A phenylalanine on one of the target's strands lies amid the site studied here, with small polar side chains and scattered charges around it. The target is a DUF7320 domain-containing protein from Muldoonvirus, and the binder is a nanobody.

Target sequence: MITDKSFTIEEFAQKSNQLIQEVVKRMNERNERVTIQVERTGFAQYDIIAQEQGFTYGVTISRQKDGRVTTNRFYGA

Starting nanobody: QVQLQESGGGLVQAGGSLRLSCAASGHSISDLSMGWFRQAPGKEREFVGAIRARRGFISYADSVKDRFTISRDNAKNTVYLEMNNLKPEDTAVYYCAASKNPRRFVYNPEDADYWGQGTQVTVSS

The predicted pose of the binder on its target:
Amino acid sequence: MITDKSFTIEEFAQKSNQLIQEVVKRMNERNERVTIQVERTGFAQYDIIAQEQGFTYGVTISRQKDGRVTTNRFYGA
Amino acid sequence: QVQLQESGGGLVQAGGSLRLSCAASGHSISDLSMGWFRQAPGKEREFVGAIRARRGFISYADSVKDRFTISRDNAKNTVYLEMNNLKPEDTAVYYCAASKNPRRFVYNPEDADYWGQGTQVTVSS
Repeated sequence: MITDKSFTIEEFAQKSNQLIQEVVKRMNERNERVTIQVERTGFAQYDIIAQEQGFTYGVTISRQKDGRVTTNRFYGA
Repeated sequence: QVQLQESGGGLVQAGGSLRLSCAASGHSISDLSMGWFRQAPGKEREFVGAIRARRGFISYADSVKDRFTISRDNAKNTVYLEMNNLKPEDTAVYYCAASKNPRRFVYNPEDADYWGQGTQVTVSS
């Protein structure tokens, strides 16, 4: 997913908090027993990582060079 | 010093398949976050997919999800991009990219520390 709006660095700090809360809520709605970690992986990038037994997945929230905000789903073991 | 070398590009008919390789040297790919990008004439480099270091989490651009598969072979120090059901709009130079930061996906060109030379993929109707 990618936003139409371009965010400044300051605006991204506020927007990322909102998005993190929304992602965590959706993960808990799917499985209330999931283990969720939030990790800042760069200046304008966060991972929300969910762990179920034998299955790990997540969402990366990042600000692009042009200021648009993206979310990317990822999967793994 | 990390060096990346793409191979496997070529001409393929629409609906066909092709597998690209990105061989790394100077560093173990198990500790590199790697990504695939593509660039069509007159356009900016576009994210295709990424594999993160170590545990190997994988992410795809929406436009290629379910058609493209990323994998790696640590013994050969090589990452692969398997492209299926190819379309003319997949025509581009494909680049592999890498970052030494194992906790970060290479989603954007500025996330990469190293780039390969690129390999041409041409999909004809």

All structures are computer models, and the binding outcomes are predicted from them, not measured. Numbering runs sequentially along each chain, without an antibody scheme. Every substitution is made in the nanobody, starting from the parent sequence, the best design so far.

## Round 1

What happens when arginine 52 changes to aspartate and phenylalanine 105 to tyrosine?

Prediction: The variant ranks lower. In CDR2, Arg52 loses its salt bridge to target Asp47, which an aspartate would probably repel. In CDR3, Tyr105 trades packing on target Phe74 for contacts with Asp47 and Thr60. New salt bridges from binder Arg54 and Arg55 do not compensate.

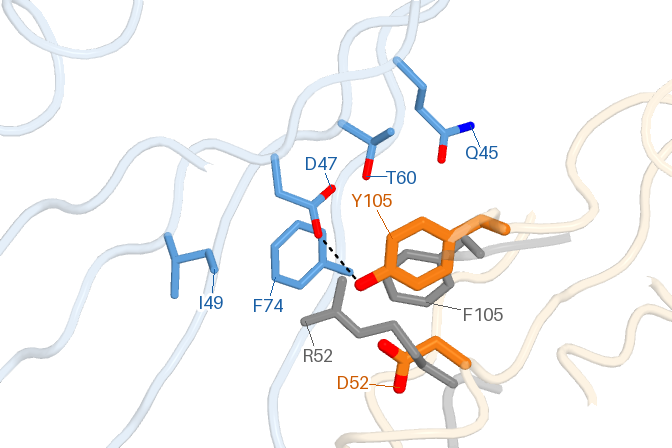
Positions 52 and 105 near target Asp47, Thr60 and Phe74, with old side chains gray, new ones orange and target residues blue. Only one of the repeated predictions is pictured each time, with dashes for its possible hydrogen bonds; the description keeps to bonds found in a majority of the models.

## Round 2

How does the design fare with phenylalanine 57 to leucine and tyrosine 107 to tryptophan?

Prediction: It scores far below the parent sequence, with no reliable pose. Phe57 rests against target Thr56, Phe74 and Gly76, while Tyr107 hydrogen-bonds to target Thr60 and touches Asn72. Leucine lacks the flat ring and tryptophan the hydroxyl, so either could be responsible.

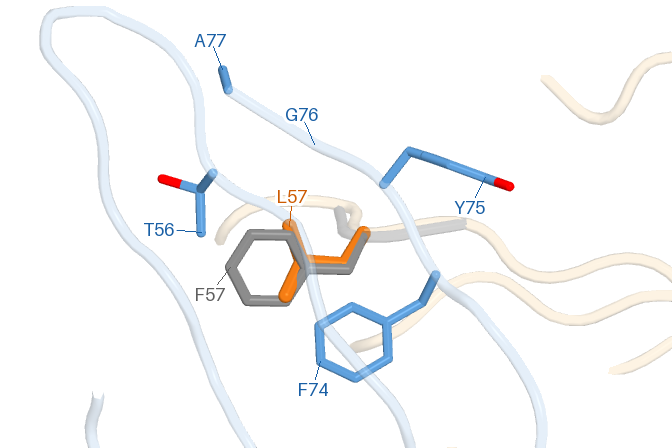
Phenylalanine 57 to leucine, overlaid on the parent pose beside target Thr56, Phe74 and Gly76.

## Round 3

What follows from isoleucine 58 to threonine and aspartate 111 to threonine?

Prediction: The modelled interaction gets weaker. Position 58 keeps its backbone hydrogen bond to target Tyr75, and Thr111, previously without a steady partner, only grazes target Gln64. These contacts leave the drop unexplained.

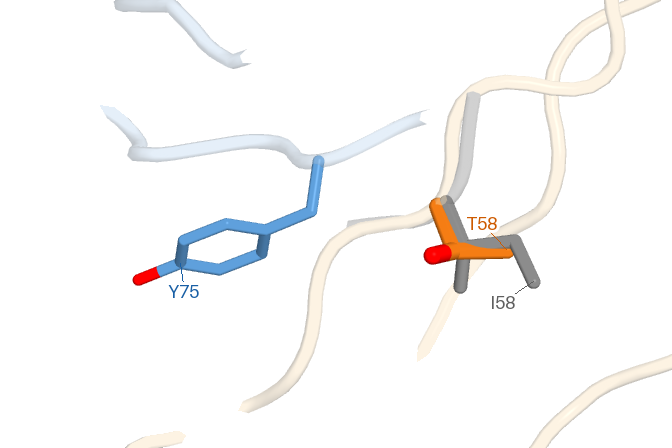
Isoleucine 58 to threonine beside target Tyr75.

## Round 4

What is the effect of arginine 52 to lysine with isoleucine 58 to tyrosine?

Prediction: Predicted affinity is higher, and this becomes the parent sequence. Lys52 preserves the salt bridge to target Asp47. Tyr58 keeps the backbone bond and adds packing against target Tyr75 and Gly76. Binder Asn101 and Phe105 also gain hydrogen bonds, to target Thr41 and Gln45 respectively. Neither substitution can take sole credit.

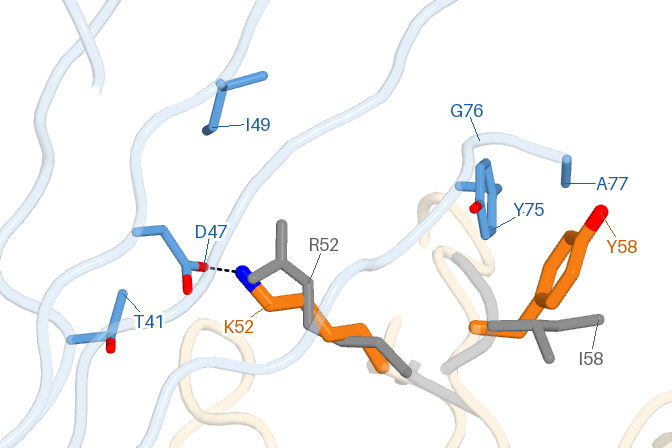
The substitutions to Lys52 and Tyr58 near target Asp47, Tyr75 and Gly76.

## Round 5

Where do lysine 52 to arginine and tyrosine 107 to serine leave the design?

Prediction: It ranks far lower, and the model cannot place it reliably. Arg52 already paired with target Asp47 in the starting design, so Ser107 is the likelier cause. Serine keeps a hydroxyl but probably cannot reach target Thr60 or cover Asn72.

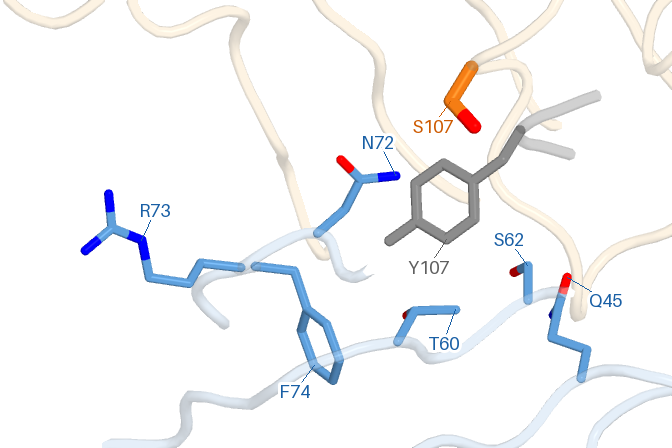
Tyrosine 107 to serine near target Thr60 and Asn72.

## Round 6

What comes of phenylalanine 57 to leucine with serine 59 to glutamate?

Prediction: Predicted affinity is much lower, and the pose is uncertain. Ser59 in CDR2 hydrogen-bonds to the backbone of target Arg73 and sits against Phe74. Glutamate may be too large there, while Leu57 removes a ring from the same patch.

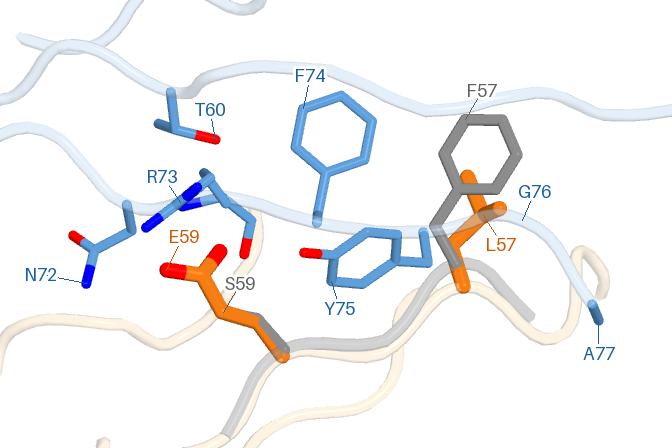
The substitutions to Leu57 and Glu59, overlaid on the parent pose near target Arg73 and Phe74.

## Round 7

How do tyrosine 58 to glycine and phenylalanine 105 to leucine compare with the parent sequence?

Prediction: The pair scores far below it, without a dependable complex. Glycine gives up the packing on target Tyr75 and Gly76 and may loosen the backbone pairing. Leucine removes the ring that meets target Phe74.

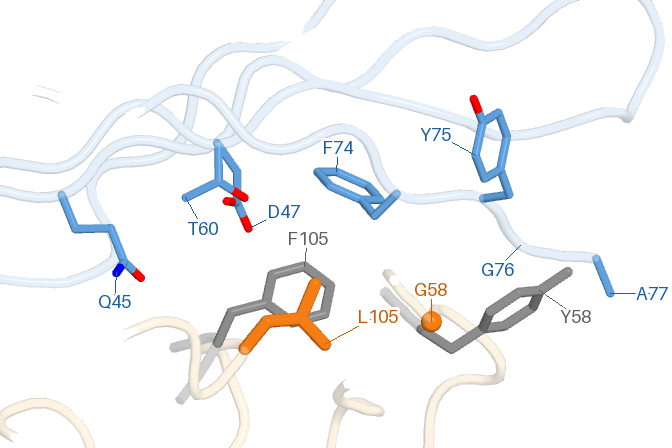
The substitutions to Gly58 and Leu105 near target Phe74, Tyr75 and Gly76.

## Round 8

What results from asparagine 101 to glutamine and phenylalanine 105 to leucine?

Prediction: The design ranks lower. The longer Gln101 loses the hydrogen bond to the backbone of target Thr41. Leu105 still touches target Phe74 but drops its backbone bond to Gln45, and new CDR2 contacts fail to offset this. Since a pose survives, Gly58 probably contributed in round 7.

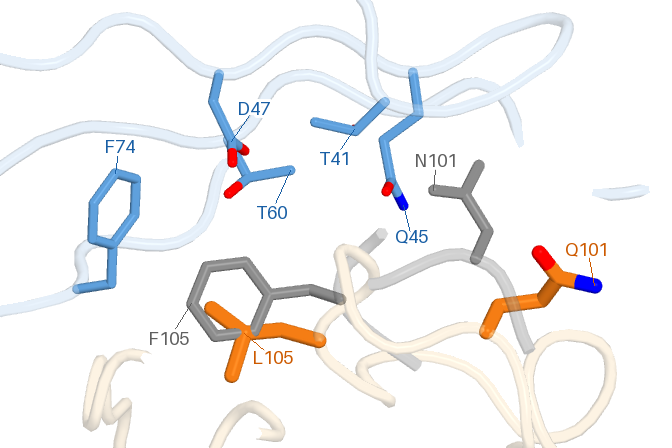
The substitutions to Gln101 and Leu105 near target Thr41, Gln45 and Phe74.

## Round 9

What do arginine 55 to glycine and tyrosine 58 to isoleucine do?

Prediction: Predicted affinity is about the same, and the parent sequence stays. Arg55 only brushes target Ala77, so little is lost. Ile58 keeps the backbone bond to target Tyr75, and binder Phe57 now leans on that residue, perhaps replacing the packing of Tyr58.

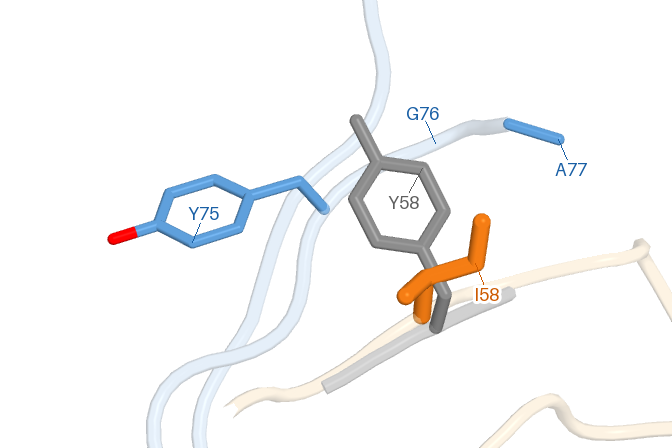
Tyrosine 58 to isoleucine near target Tyr75 and Gly76.

## Round 10

How does arginine 55 to leucine with serine 59 to aspartate turn out?

Prediction: The modelled interaction gets much weaker, with no trustworthy pose. Arg55 appears dispensable, which points to Asp59. Its carboxylate cannot donate a hydrogen bond to the backbone of target Arg73 as a hydroxyl can.

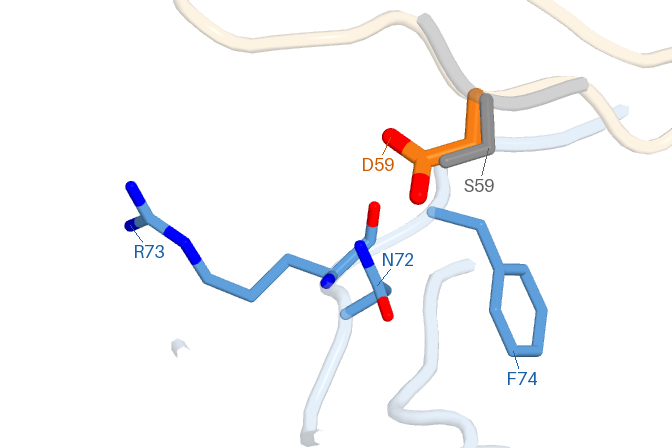
Serine 59 to aspartate near target Arg73 and Phe74.

## Round 11

What happens with serine 28 to threonine and tyrosine 58 to isoleucine?

Prediction: The variant ranks about level and is not carried forward. Position 28 in CDR1 has no steady contact in either form. Ile58 again holds the backbone bond to target Tyr75, although binder Asn101 loses its bond to target Thr41. The Tyr58 ring seems optional, hinting that Lys52 mattered in round 4.

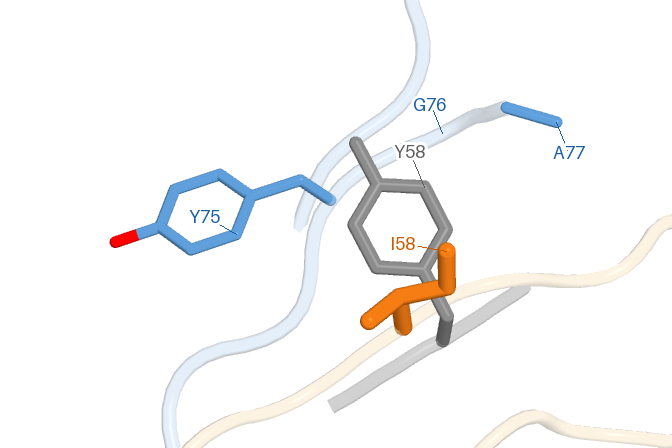
Tyrosine 58 to isoleucine beside target Tyr75, Gly76 and Ala77.

## Round 12

What is the effect of phenylalanine 57 to histidine and phenylalanine 105 to tyrosine?

Prediction: Predicted affinity is lower. The smaller, more polar His57 keeps target Thr56 and Gly76 but loses Phe74. Tyr105 rests on target Asp47 and Phe74 but lacks the backbone bond to Gln45. Either loss could matter.

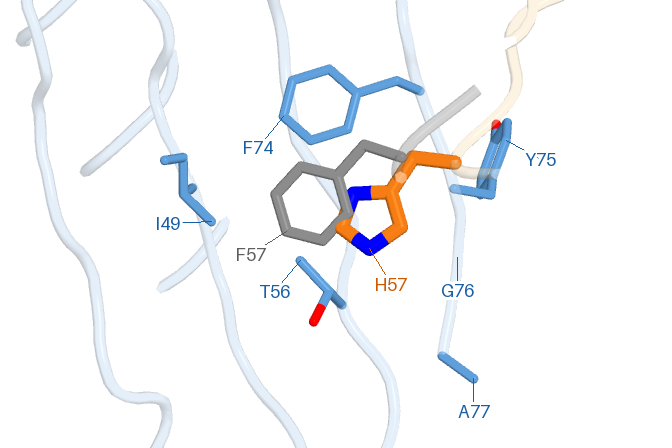
Phenylalanine 57 to histidine near target Thr56, Phe74 and Gly76.

## Round 13

Where does the design stand after serine 59 to lysine and phenylalanine 105 to tyrosine?

Prediction: It scores far below the parent sequence, and no clear pose emerges. Earlier Tyr105 variants kept a pose, so Lys59 is the main suspect. It would put a long, positive side chain against target Phe74 and near Arg73.

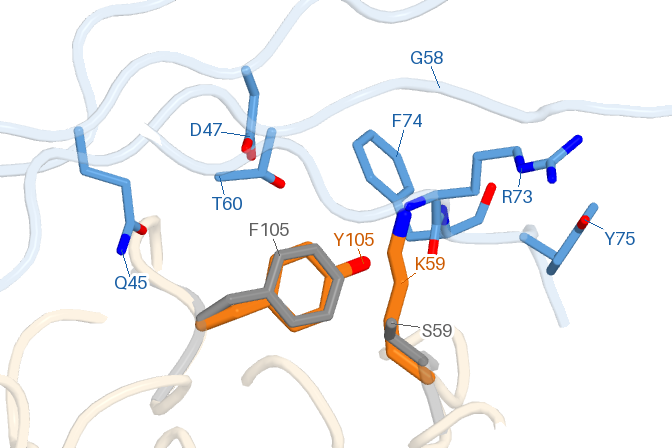
The substitutions to Lys59 and Tyr105, overlaid on the parent pose near target Asp47, Arg73 and Phe74.

## Round 14

What follows from glycine 56 to proline and asparagine 108 to histidine?

Prediction: The modelled interaction gets stronger, and both substitutions are carried forward. Gly56 only skims the target, whereas Pro56 packs against Ala77 and forms a backbone hydrogen bond with it, perhaps by stiffening CDR2. Asn108 merely rests on target Gln64, while His108 hydrogen-bonds to Ser62, Gln64 and Thr70. Its polar ring appears to suit this polar patch.

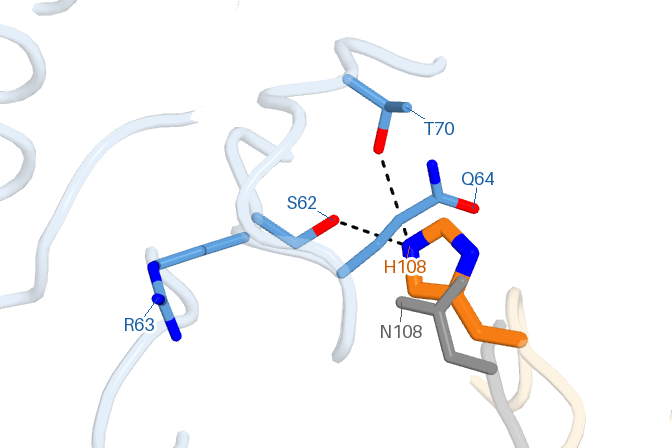
Asparagine 108 to histidine near target Ser62, Gln64 and Thr70.

## Round 15

How does the design fare with tyrosine 58 to isoleucine and arginine 104 to tyrosine?

Prediction: It ranks higher and becomes the parent sequence. Arg104 hardly meets the target, but Tyr104 lies against Thr41, Gly42 and Gln45, where the glycine plausibly leaves room for a ring. Ile58 sheds packing but keeps its backbone bond to target Tyr75. Variants with that change ranked level before, so Tyr104 is the likelier source of the gain.

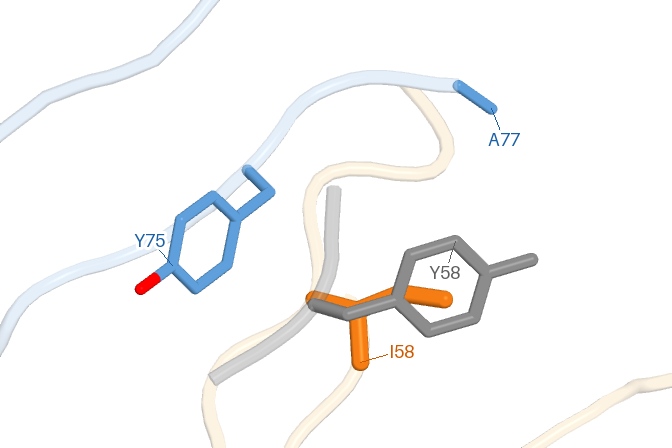
Tyrosine 58 to isoleucine near target Tyr75 and Ala77.

## Round 16

What comes of proline 56 to glycine and phenylalanine 105 to histidine?

Prediction: The variant scores below the parent sequence. Gly56 gives up the packing on target Ala77, and binder Asn101 loses its bond to target Thr41. His105 keeps its contacts and adds hydrogen bonds to target Asp47 and Thr60, so extra hydrogen bonds do not guarantee a higher rank.

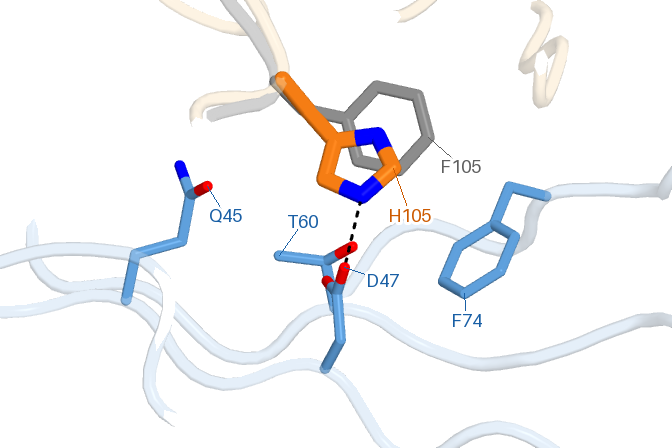
Phenylalanine 105 to histidine near target Asp47, Thr60 and Phe74.

## Round 17

What results from serine 59 to glycine and asparagine 101 to aspartate?

Prediction: Predicted affinity is far lower, and the placement is unreliable. Glycine removes the hydroxyl beside target Arg73, and aspartate removes the amide that can donate to the backbone of target Thr41. Either could explain the fall.

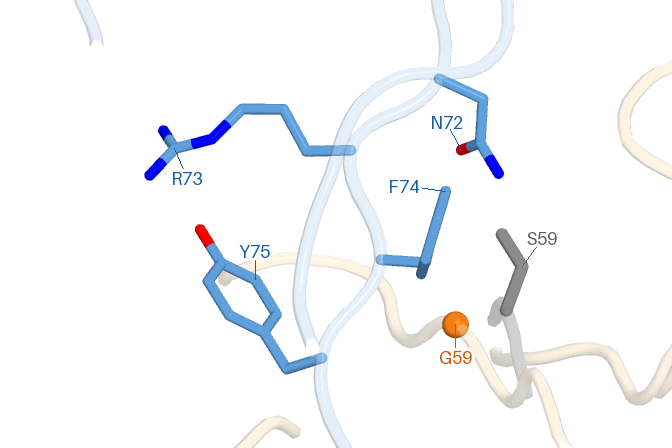
Serine 59 to glycine near target Arg73 and Phe74.

## What this target wants

The best design comes from round 15. It carries Lys52, Pro56, Tyr104 and His108, has a confidently modelled interface, and ranks far above the start.

Final nanobody: QVQLQESGGGLVQAGGSLRLSCAASGHSISDLSMGWFRQAPGKEREFVGAIKARRPFISYADSVKDRFTISRDNAKNTVYLEMNNLKPEDTAVYYCAASKNPRYFVYHPEDADYWGQGTQVTVSS

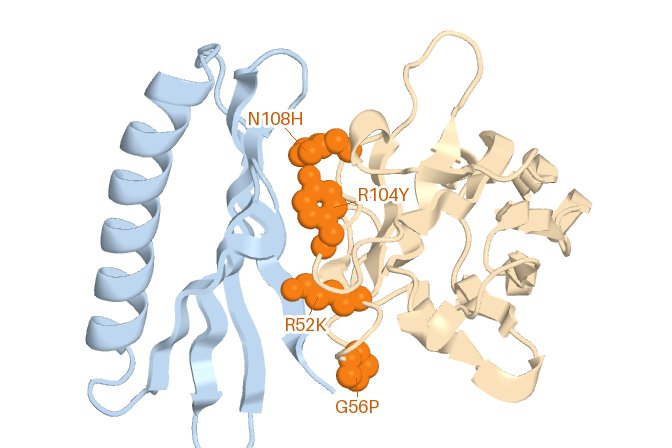
The final complex, with the target pale blue, the binder pale orange and side chains that differ from the start as orange spheres.

The predictions favor surrounding target Phe74 with binder Phe57, Phe105 and the small hydroxyl side chain of Ser59. In CDR2 they also favor a positive residue at 52 facing target Asp47, proline at 56 against Ala77, and isoleucine or tyrosine at 58, its backbone paired with Tyr75.

In CDR3, they favor Asn101 and an aromatic ring at 104 near target Thr41, Tyr107 reaching Thr60, and His108 by Ser62 and Thr70. The final model also has salt bridges from binder Arg103 to target Glu39 and from binder Asp62 to target Arg73, neither tested by substitution.

The predictions argue against an acid at 52, glycine at 58, and replacing Phe57, Asn101, Phe105 or Tyr107. Every variant that replaces Ser59 ranks far lower. Because substitutions always come in pairs, each single-position preference remains an inference.